# Nanobody variants against a Photobacterium globin

The binder covers a mostly helical surface of a globin from Photobacterium, where aromatic and aliphatic side chains lie alongside serines and charged residues. It is a nanobody, meeting this surface with its CDR loops and part of its framework.

Target sequence: MDVIQIFNDSYDRCNRNDEFLDIFYTKFFEKGERFKRMFDGVDMTKQMTMMKASLLIIMLASTSASARTSVRVYALRHGKDGLGIHEEDLNIWFSCLLEAVASCDPYFNPHVEEAWRRCFEDGLQIMREECG

Starting binder: QVQLVESGGGMVQPGGSLRLSCAASGFTFEDWLMSWVRRAPGKGPEWVSVIVPNEGETSYADSVEGRFTISRDNAKNTLYLQMNSLKPEDTALYYCARLDPRPFFGTDYWGQGTQVTVSS

Here is the predicted structure of the unmutated complex.
């Protein structure tokens, strides 16, 4: 039972599916027009490419004390711009992410779901507190 | 104004090495997460590597792990990618990117890219 290994395998399977982040953003934008408006004028191809890196940063912050400290210091130094993002929005965001994983990971099961939740737990908590 | 300028690309034979640089200006480089992304001919962009602000933690795509090393010099506002044991599959335009993990974890700036060509 290696939570990090289960997550890494699932993440790799999802990233091999070219539709993974298309599915995520479709689900996310269906949750509210406000989410879609946050990305007005954004090059979504570029956004989707870099989202893959961002997911790994959040996982690193949850599983490495050094990375968690680095992300928290970054958030504190740049925490002046947290406008318009509610804790509920992050919860919706993560729920949509798990739905996309379920759609794209052919081995998705409760153990995979739990691995994603555990690997993101501390990183998401940092994001909830960043402008606190 | 934020600027990211990549350099160090070129032509190299399989098995060779290259070191890419990314000069950053217009922001407090040492406080930001930085990444390398590549785009092979006819393919979509592929994330390559990321480094946290404190230089202690890095992550790599499976396809390059063990061969590529990301690093940063905060005093020089410069990001690096050391590429060893290069393969034809590494042929791509390589971009430096600044990550903004706040609203839903994207990037807000990319450079113009530097071309790496690996051919025998």
């Amino acid at each position: 039972m290696d939570v990090i290994q289960i997550f890494n395998d699932s993440y790799d399977r999802c990233n091999r599916n070219d539709e993974f982040l298309d599915i995520f953003y479709t689900k996310f934008f269906e949750k509210g027009e406000r989410f879609k408006r946050m990305f007005d004028g954004v090059d979504m191809t570029k956004q989707m490419t870099m989202m893959k890196a961002s997911l790994l940063i959040i996982m690193l912050a949850s599983t490495s004390a050094s990375a968690r400290t680095s992300v928290r210091v970054y958030a504190l130094r740049h925490g002046k711009d947290g406008l318009g993002i509610h804790e509920e929005d992050l919860n919706i965001w993560f729920s949509c992410l798990l739905e996309a994983v379920a759609s794209c990971d052919p081995y998705f099961n409760p153990h995979v779901e739990e691995a994603w939740r555990r690997c993101f737990e501390d990183g998401l908590q940092i994001m909830r507190e960043e402008c606190g | 104004q934020v600027q990211l300028v990549e350099s160090g690309g070129g032509m190299v034979q399989p098995g060779g090495s290259l070191r890419l640089s990314c000069a950053a200006s217009g922001f407090t480089f040492e406080d930001w997460l930085m990444s390398w992304v590549r785009r092979a001919p006819g393919k979509g962009p592929e994330w390559v590597s990321v480094i946290v602000p404190n230089e202690g933690e890095t992550s790599y795509a499976d396809s390059v792990e063990g061969r590529f090393t990301i690093s940063r010099d905060n005093a020089k506002n410069t990001l690096y990618l050391q590429m060893n044991s290069l393969k034809p599959e590494d042929t791509a335009l390589y971009y430096c990117a600044r990550l903004d993990p706040r609203p839903f974890f994207g990037t807000d700036y990319w450079g113009q890219g530097t071309q790496v060509t690996v051919s025998s």

All structures and binding effects here are computed predictions, not measurements. Numbering is sequential along each chain, not an antibody scheme, and residues are the binder's unless marked as the target's. Each variant is made from the working design, initially the starting binder, and replaces it only by ranking higher.

1. F105 in CDR3 grazes target Q47. Does F105L improve predicted binding, or is it a liability? It's a liability. The variant has no reliable modelled pose, so contacts cannot explain why.

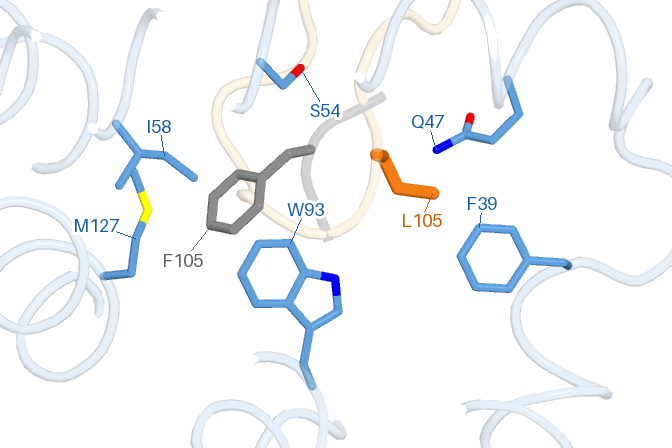
F105L overlaid on the earlier pose near target F39, Q47 and W93, with the old side chain gray, the new one orange and target residues blue. Throughout, dashed lines are the polar contacts of just the one model drawn; the text follows the consensus of the predictions, so the two can differ.

2. E57 in CDR2 hydrogen-bonds to target S64 and rests against target A67, while F105 and T107 brush target Q47. Were the binder to carry E57S+F105L+T107M, how would it fare? Likely worse than the working design. Its placement is uncertain, and F105L, already unfavorable alone, may account for the decline.

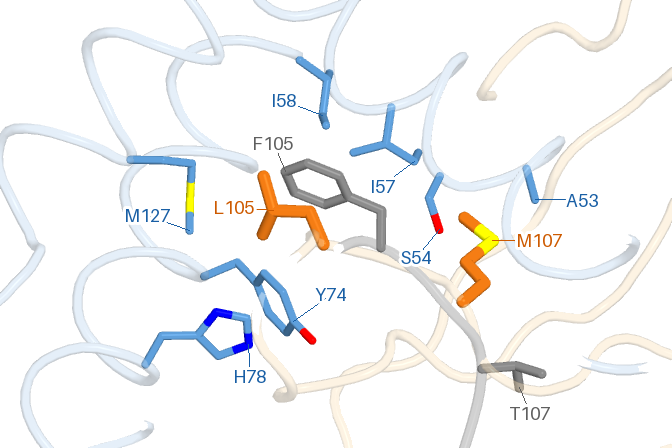
F105L and T107M, with target I57, Y74 and H78.

3. L33 in CDR1 lies against target I57 and Y74, while F105 and G106 skim target Q47. Does L33D+F105M+G106T leave predicted binding better or worse? Worse. No dependable pose emerges. Putting a charge against nonpolar side chains may be costly, though that change is not isolated.

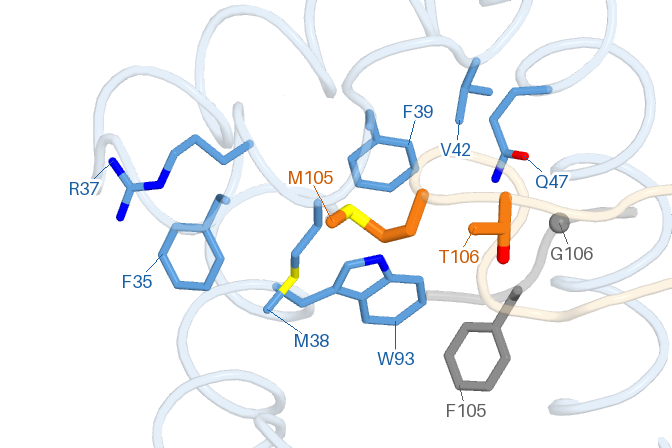
F105M and G106T overlaid on the earlier pose, with target M38, F39 and Q47.

4. In CDR3, R102 hydrogen-bonds to the backbone of target H78 and contacts target E130. P103 and G106 lightly touch target I85 and Q47, respectively. Is predicted binding impaired by R102I+P103S+G106T? Yes, it is impaired. The binder cannot be placed reliably, and replacing both a proline and a glycine may alter the loop's shape.

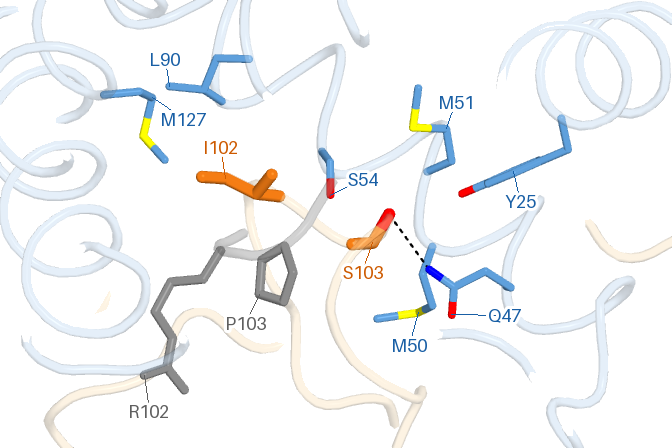
R102I and P103S, with target M51, L90 and M127.

5. L99 in CDR3 sits against target M50 and A53, E57 meets target S64 and A67, and G106 grazes target Q47. Does E57S+L99E+G106L help predicted binding, or is it a liability? It's a liability. There is no trustworthy pose, but glutamate plausibly suits the nonpolar patch less well than leucine.

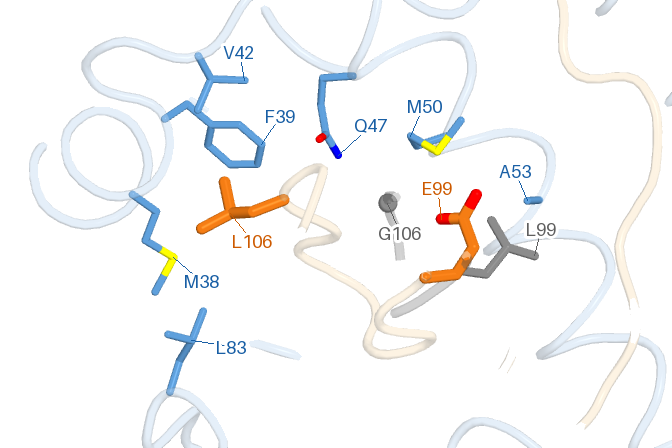
L99E and G106L, with target Q47, M50 and A53.

6. V52 in CDR2 contacts target S70, R102 meets target H78 and E130, and T107 brushes target Q47. How would a binder carrying V52T+R102G+T107N fare? Likely better, and it becomes the working design. T52 hydrogen-bonds to target S66, G102 skims target M51, S54, I58, Y74 and M127, and N107 has no stable contact. D31 loses its salt bridge to target R77, while W32 trades target Y74 for that arginine. The added hydroxyl or a less bulky CDR3 may help, but this variant cannot separate them.

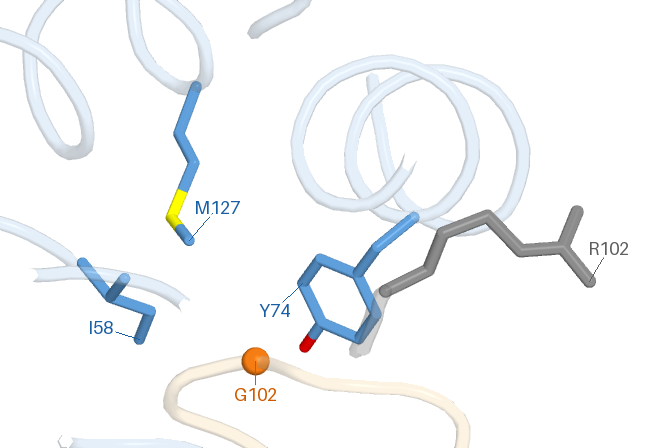
R102G, with the old binder overlaid on the new pose near target I58, Y74 and M127.

7. E55 in CDR2 has no lasting contact with the target. Does E55G leave predicted binding better or worse? Worse. Glycine finds no partner either, so contacts do not explain the result. A more flexible loop is one possibility.

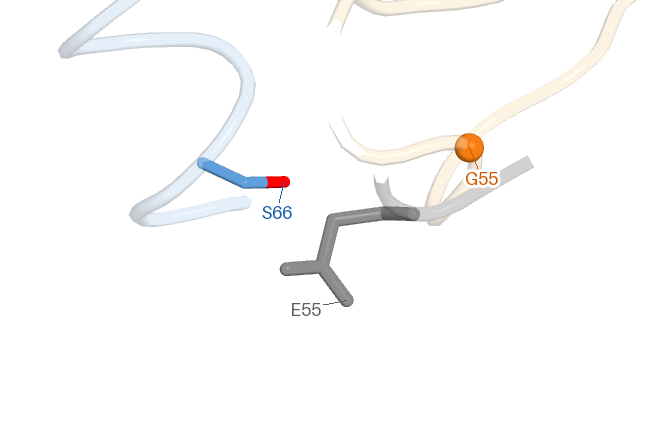
E55G, with target S66.

8. W32 in CDR1 rests against target R77. Is predicted binding impaired by W32Y? Yes, severely. No reliable pose is found. Tryptophan's broader ring may offer the arginine a better surface than tyrosine's does.

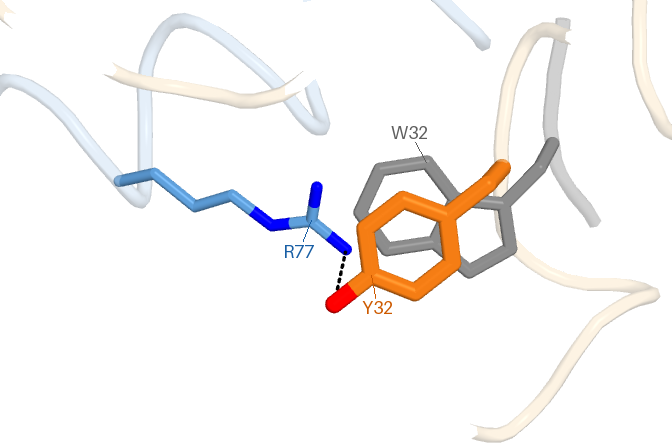
W32Y, with target R77.

9. W32 contacts target R77, N54 in CDR2 has no steady partner, and F105 grazes target F39, Q47, Y74 and H78. Does W32Y+N54D+F105L improve predicted binding, or is it a liability? It improves it, and all three changes carry forward. Y32 keeps the arginine contact, and D54 touches and hydrogen-bonds to target S66. L105 nestles against target F39 and V42, with a backbone hydrogen bond to target Y74. Because W32Y and F105L each do harm alone in earlier variants, N54D may supply the gain, or leucine may fit better in the altered CDR3.

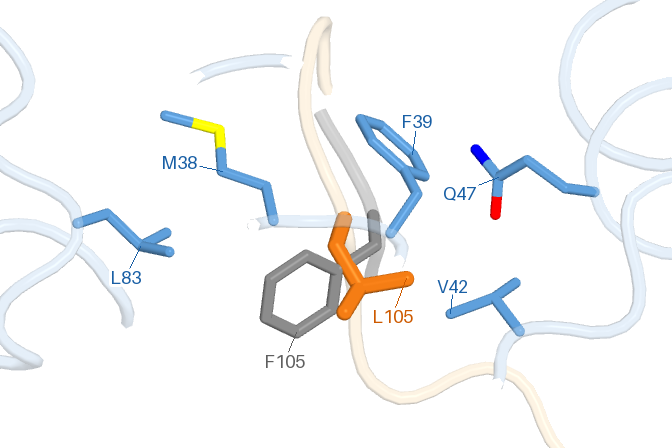
F105L, with target M38, F39 and V42.

10. D31 in CDR1 has no stable contact, and L99 meets target M50 and A53. P103 lies among target Y74, L90, W93 and M127, with a backbone hydrogen bond to that tryptophan. Were the binder to carry D31R+L99N+P103G, how would it fare? Likely far worse than the working design. The pose shifts: R31 and G103 make only glancing contacts, N99 keeps target M50 but loses target A53, and L105 leaves target F39. Losing proline's rigidity and nonpolar surface is a plausible contributor.

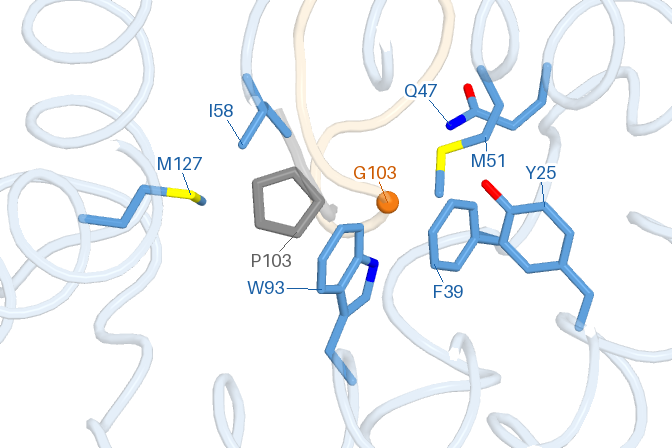
P103G, with target F39, W93 and M127.

11. Y32 lies against target R77. Does Y32W leave predicted binding better or worse? Better, and this becomes the working design. Tryptophan meets the same arginine. Together with variant 8, this suggests that the larger aromatic face suits the positively charged side chain.

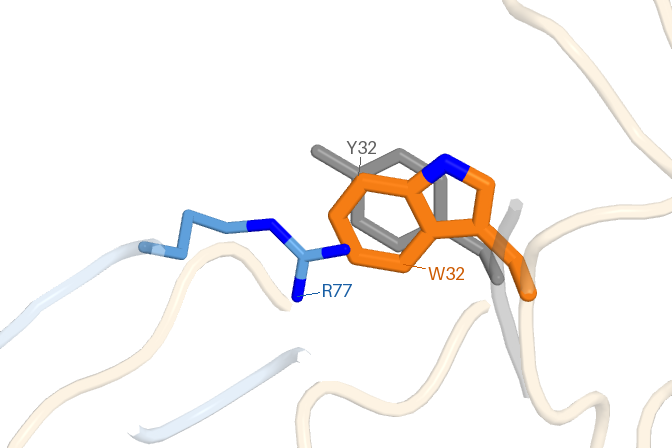
Y32W, with target R77.

12. L33 contacts target I57 and S70, V50 in CDR2 brushes target A53 and I57, and N107 has no steady partner. Is predicted binding impaired by L33G+V50T+N107T? Yes, greatly. T50 settles against target A53 and I57, and T107 grazes target H78, but G33 holds no contact. The hydrogen bond from E57 to target S64 also disappears. Removing leucine may leave a gap that the other changes cannot offset.

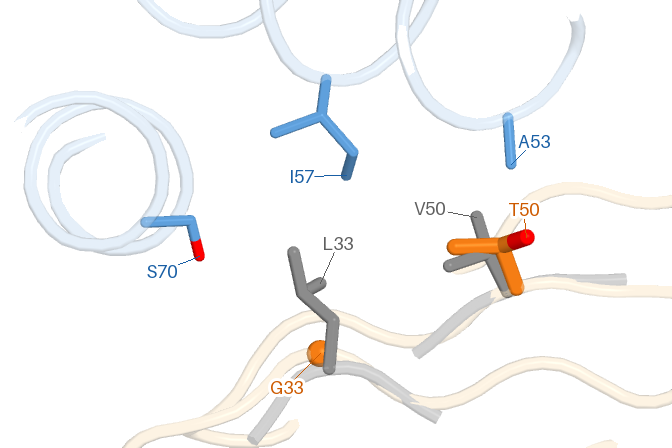
V50T and L33G, with target A53, I57 and S70.

13. D54 hydrogen-bonds to target S66, E57 bonds to target S64 and leans on target L60, and L99 meets target M50 and A53. Does D54T+E57I+L99I improve predicted binding, or is it a liability? It's a large liability. T54 only skims its serine, I57 keeps its neighbors without the hydrogen bond, and I99 loses target A53. New hydrogen bonds from E55 to target S64 and the backbone of target A65 apparently do not compensate.

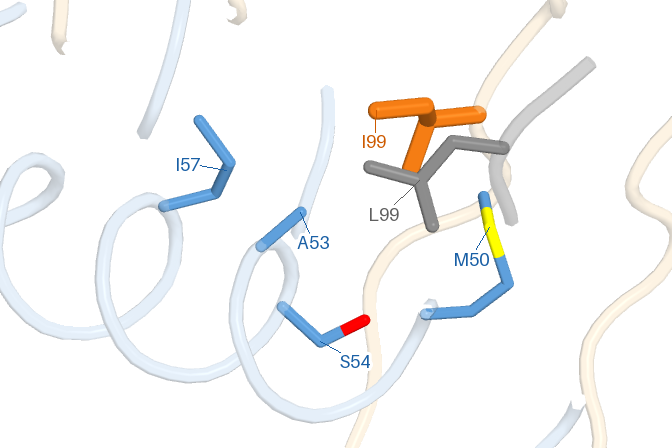
L99I, with target M50 and A53.

14. D54 both touches and hydrogen-bonds to target S66. How would the binder fare with D54S alone? Likely worse than the working design. The new serine scarcely reaches target S66, and E57 loses target L60. Aspartate's longer reach and hydrogen-bond-accepting carboxylate probably suit this site better.

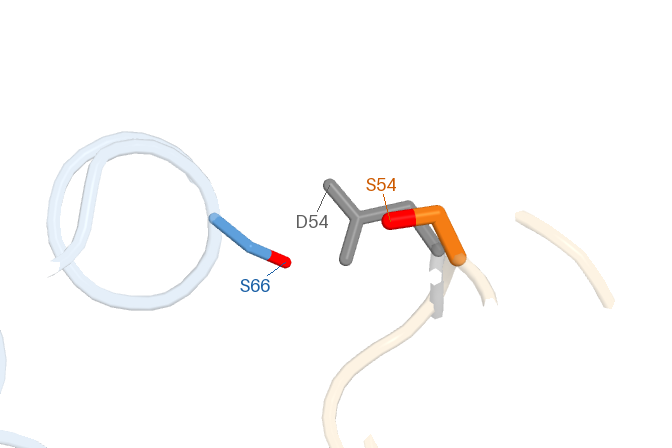
D54S, with target S66.

15. F104 in CDR3 sits among target F28, M38, I85, D89, L90 and W93, with a backbone hydrogen bond to target Y74. D54 and E57 bond to target S66 and S64. Does D54S+E57R+F104T leave predicted binding better or worse? Far worse, with no dependable pose. Threonine probably cannot fill the largely hydrophobic pocket, although D54S and the charge reversal may share the blame.

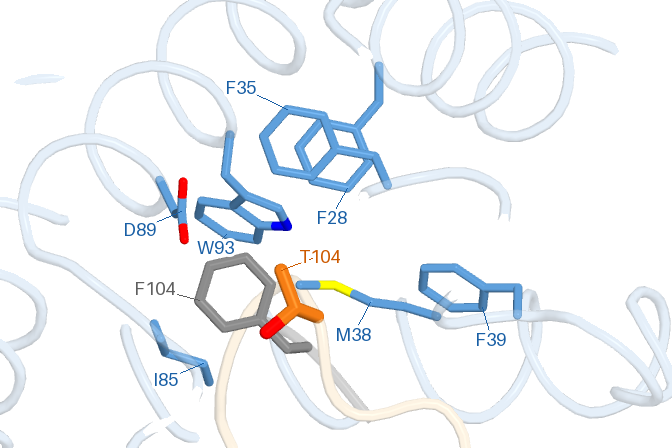
F104T, with target F28, M38, I85 and W93.

16. T52 rests against target S66. Is predicted binding impaired by T52V? Yes, severely. Valine still touches that serine, but D54 no longer packs against it, and E57 loses target L60 and S64. Since valine and threonine are similar in size, the hydroxyl may help position CDR2 along this polar stretch.

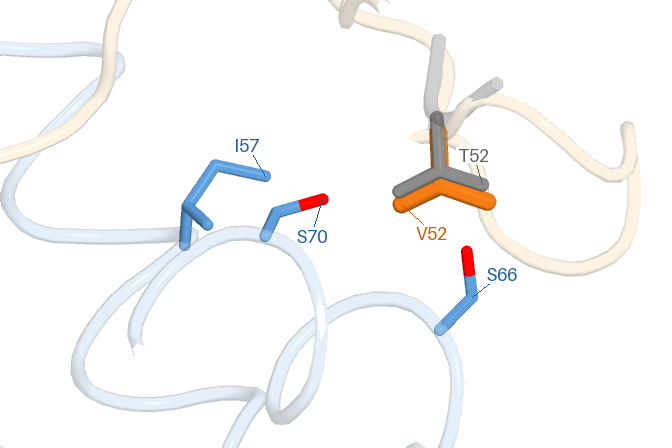
T52V, with target I57, S66 and S70.

17. L33 contacts target I57 and S70, G56 in CDR2 grazes target S66, and E57 meets target L60 and S64. Does L33Y+G56S+E57R help predicted binding, or is it a liability? It's a large liability. No reliable placement emerges, so crowding by tyrosine and loss of glutamate's hydrogen bond remain conjectures.

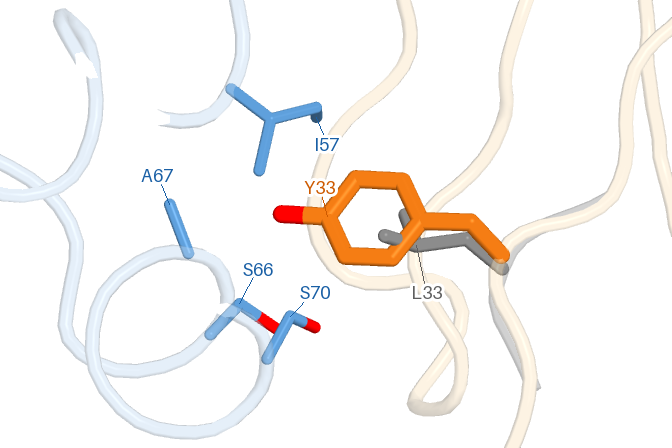
L33Y overlaid on the earlier pose, with target I57, S66 and S70.

The best design is variant 11, which carries V52T+N54D+R102G+F105L+T107N relative to the start. It ranks far above the starting binder, and its interface is predicted with confidence.

Final binder: QVQLVESGGGMVQPGGSLRLSCAASGFTFEDWLMSWVRRAPGKGPEWVSVITPDEGETSYADSVEGRFTISRDNAKNTLYLQMNSLKPEDTALYYCARLDPGPFLGNDYWGQGTQVTVSS

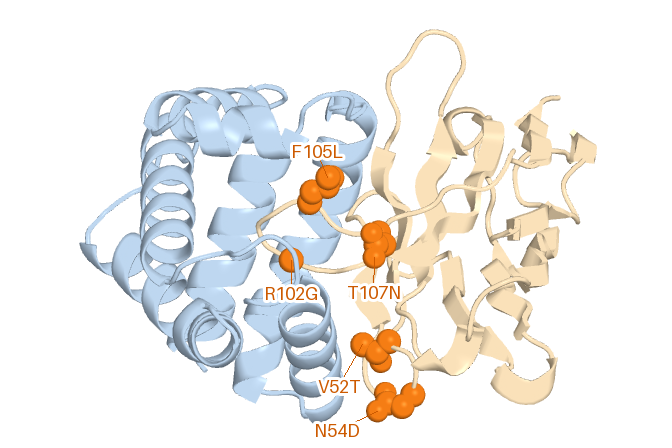
The whole final complex, with the target pale blue, the binder pale orange and side chains that differ from the start as orange spheres.

The predictions favor a binder with a polar CDR2 and a largely hydrophobic CDR3. Single changes give the clearest evidence: tryptophan over tyrosine at binder position 32 against target R77, threonine over valine at 52 and aspartate over serine at 54 beside target S66, and glutamate over glycine at 55 despite no steady contact.

Combined changes and modelled contacts more tentatively support a hydrogen-bond acceptor at binder position 57 for target S64, L33 against target I57, and L99 against target M50 and A53. Following the small G102, P103 and F104 fill the hydrophobic region around target L90 and W93. L105 covers target F39 and V42, though leucine there is unfavorable in the starting design. Other contacts go untested: D100 forms a salt bridge with target R77, P101 lies against target Y74, and framework V37, P45, W47 and W110 cover the target stretch from T45 to L56.

The predictions disfavor variants that put charge on the nonpolar contacts, shrink L33, P103 or F104, or remove CDR2's hydrogen bonds to the target's serines.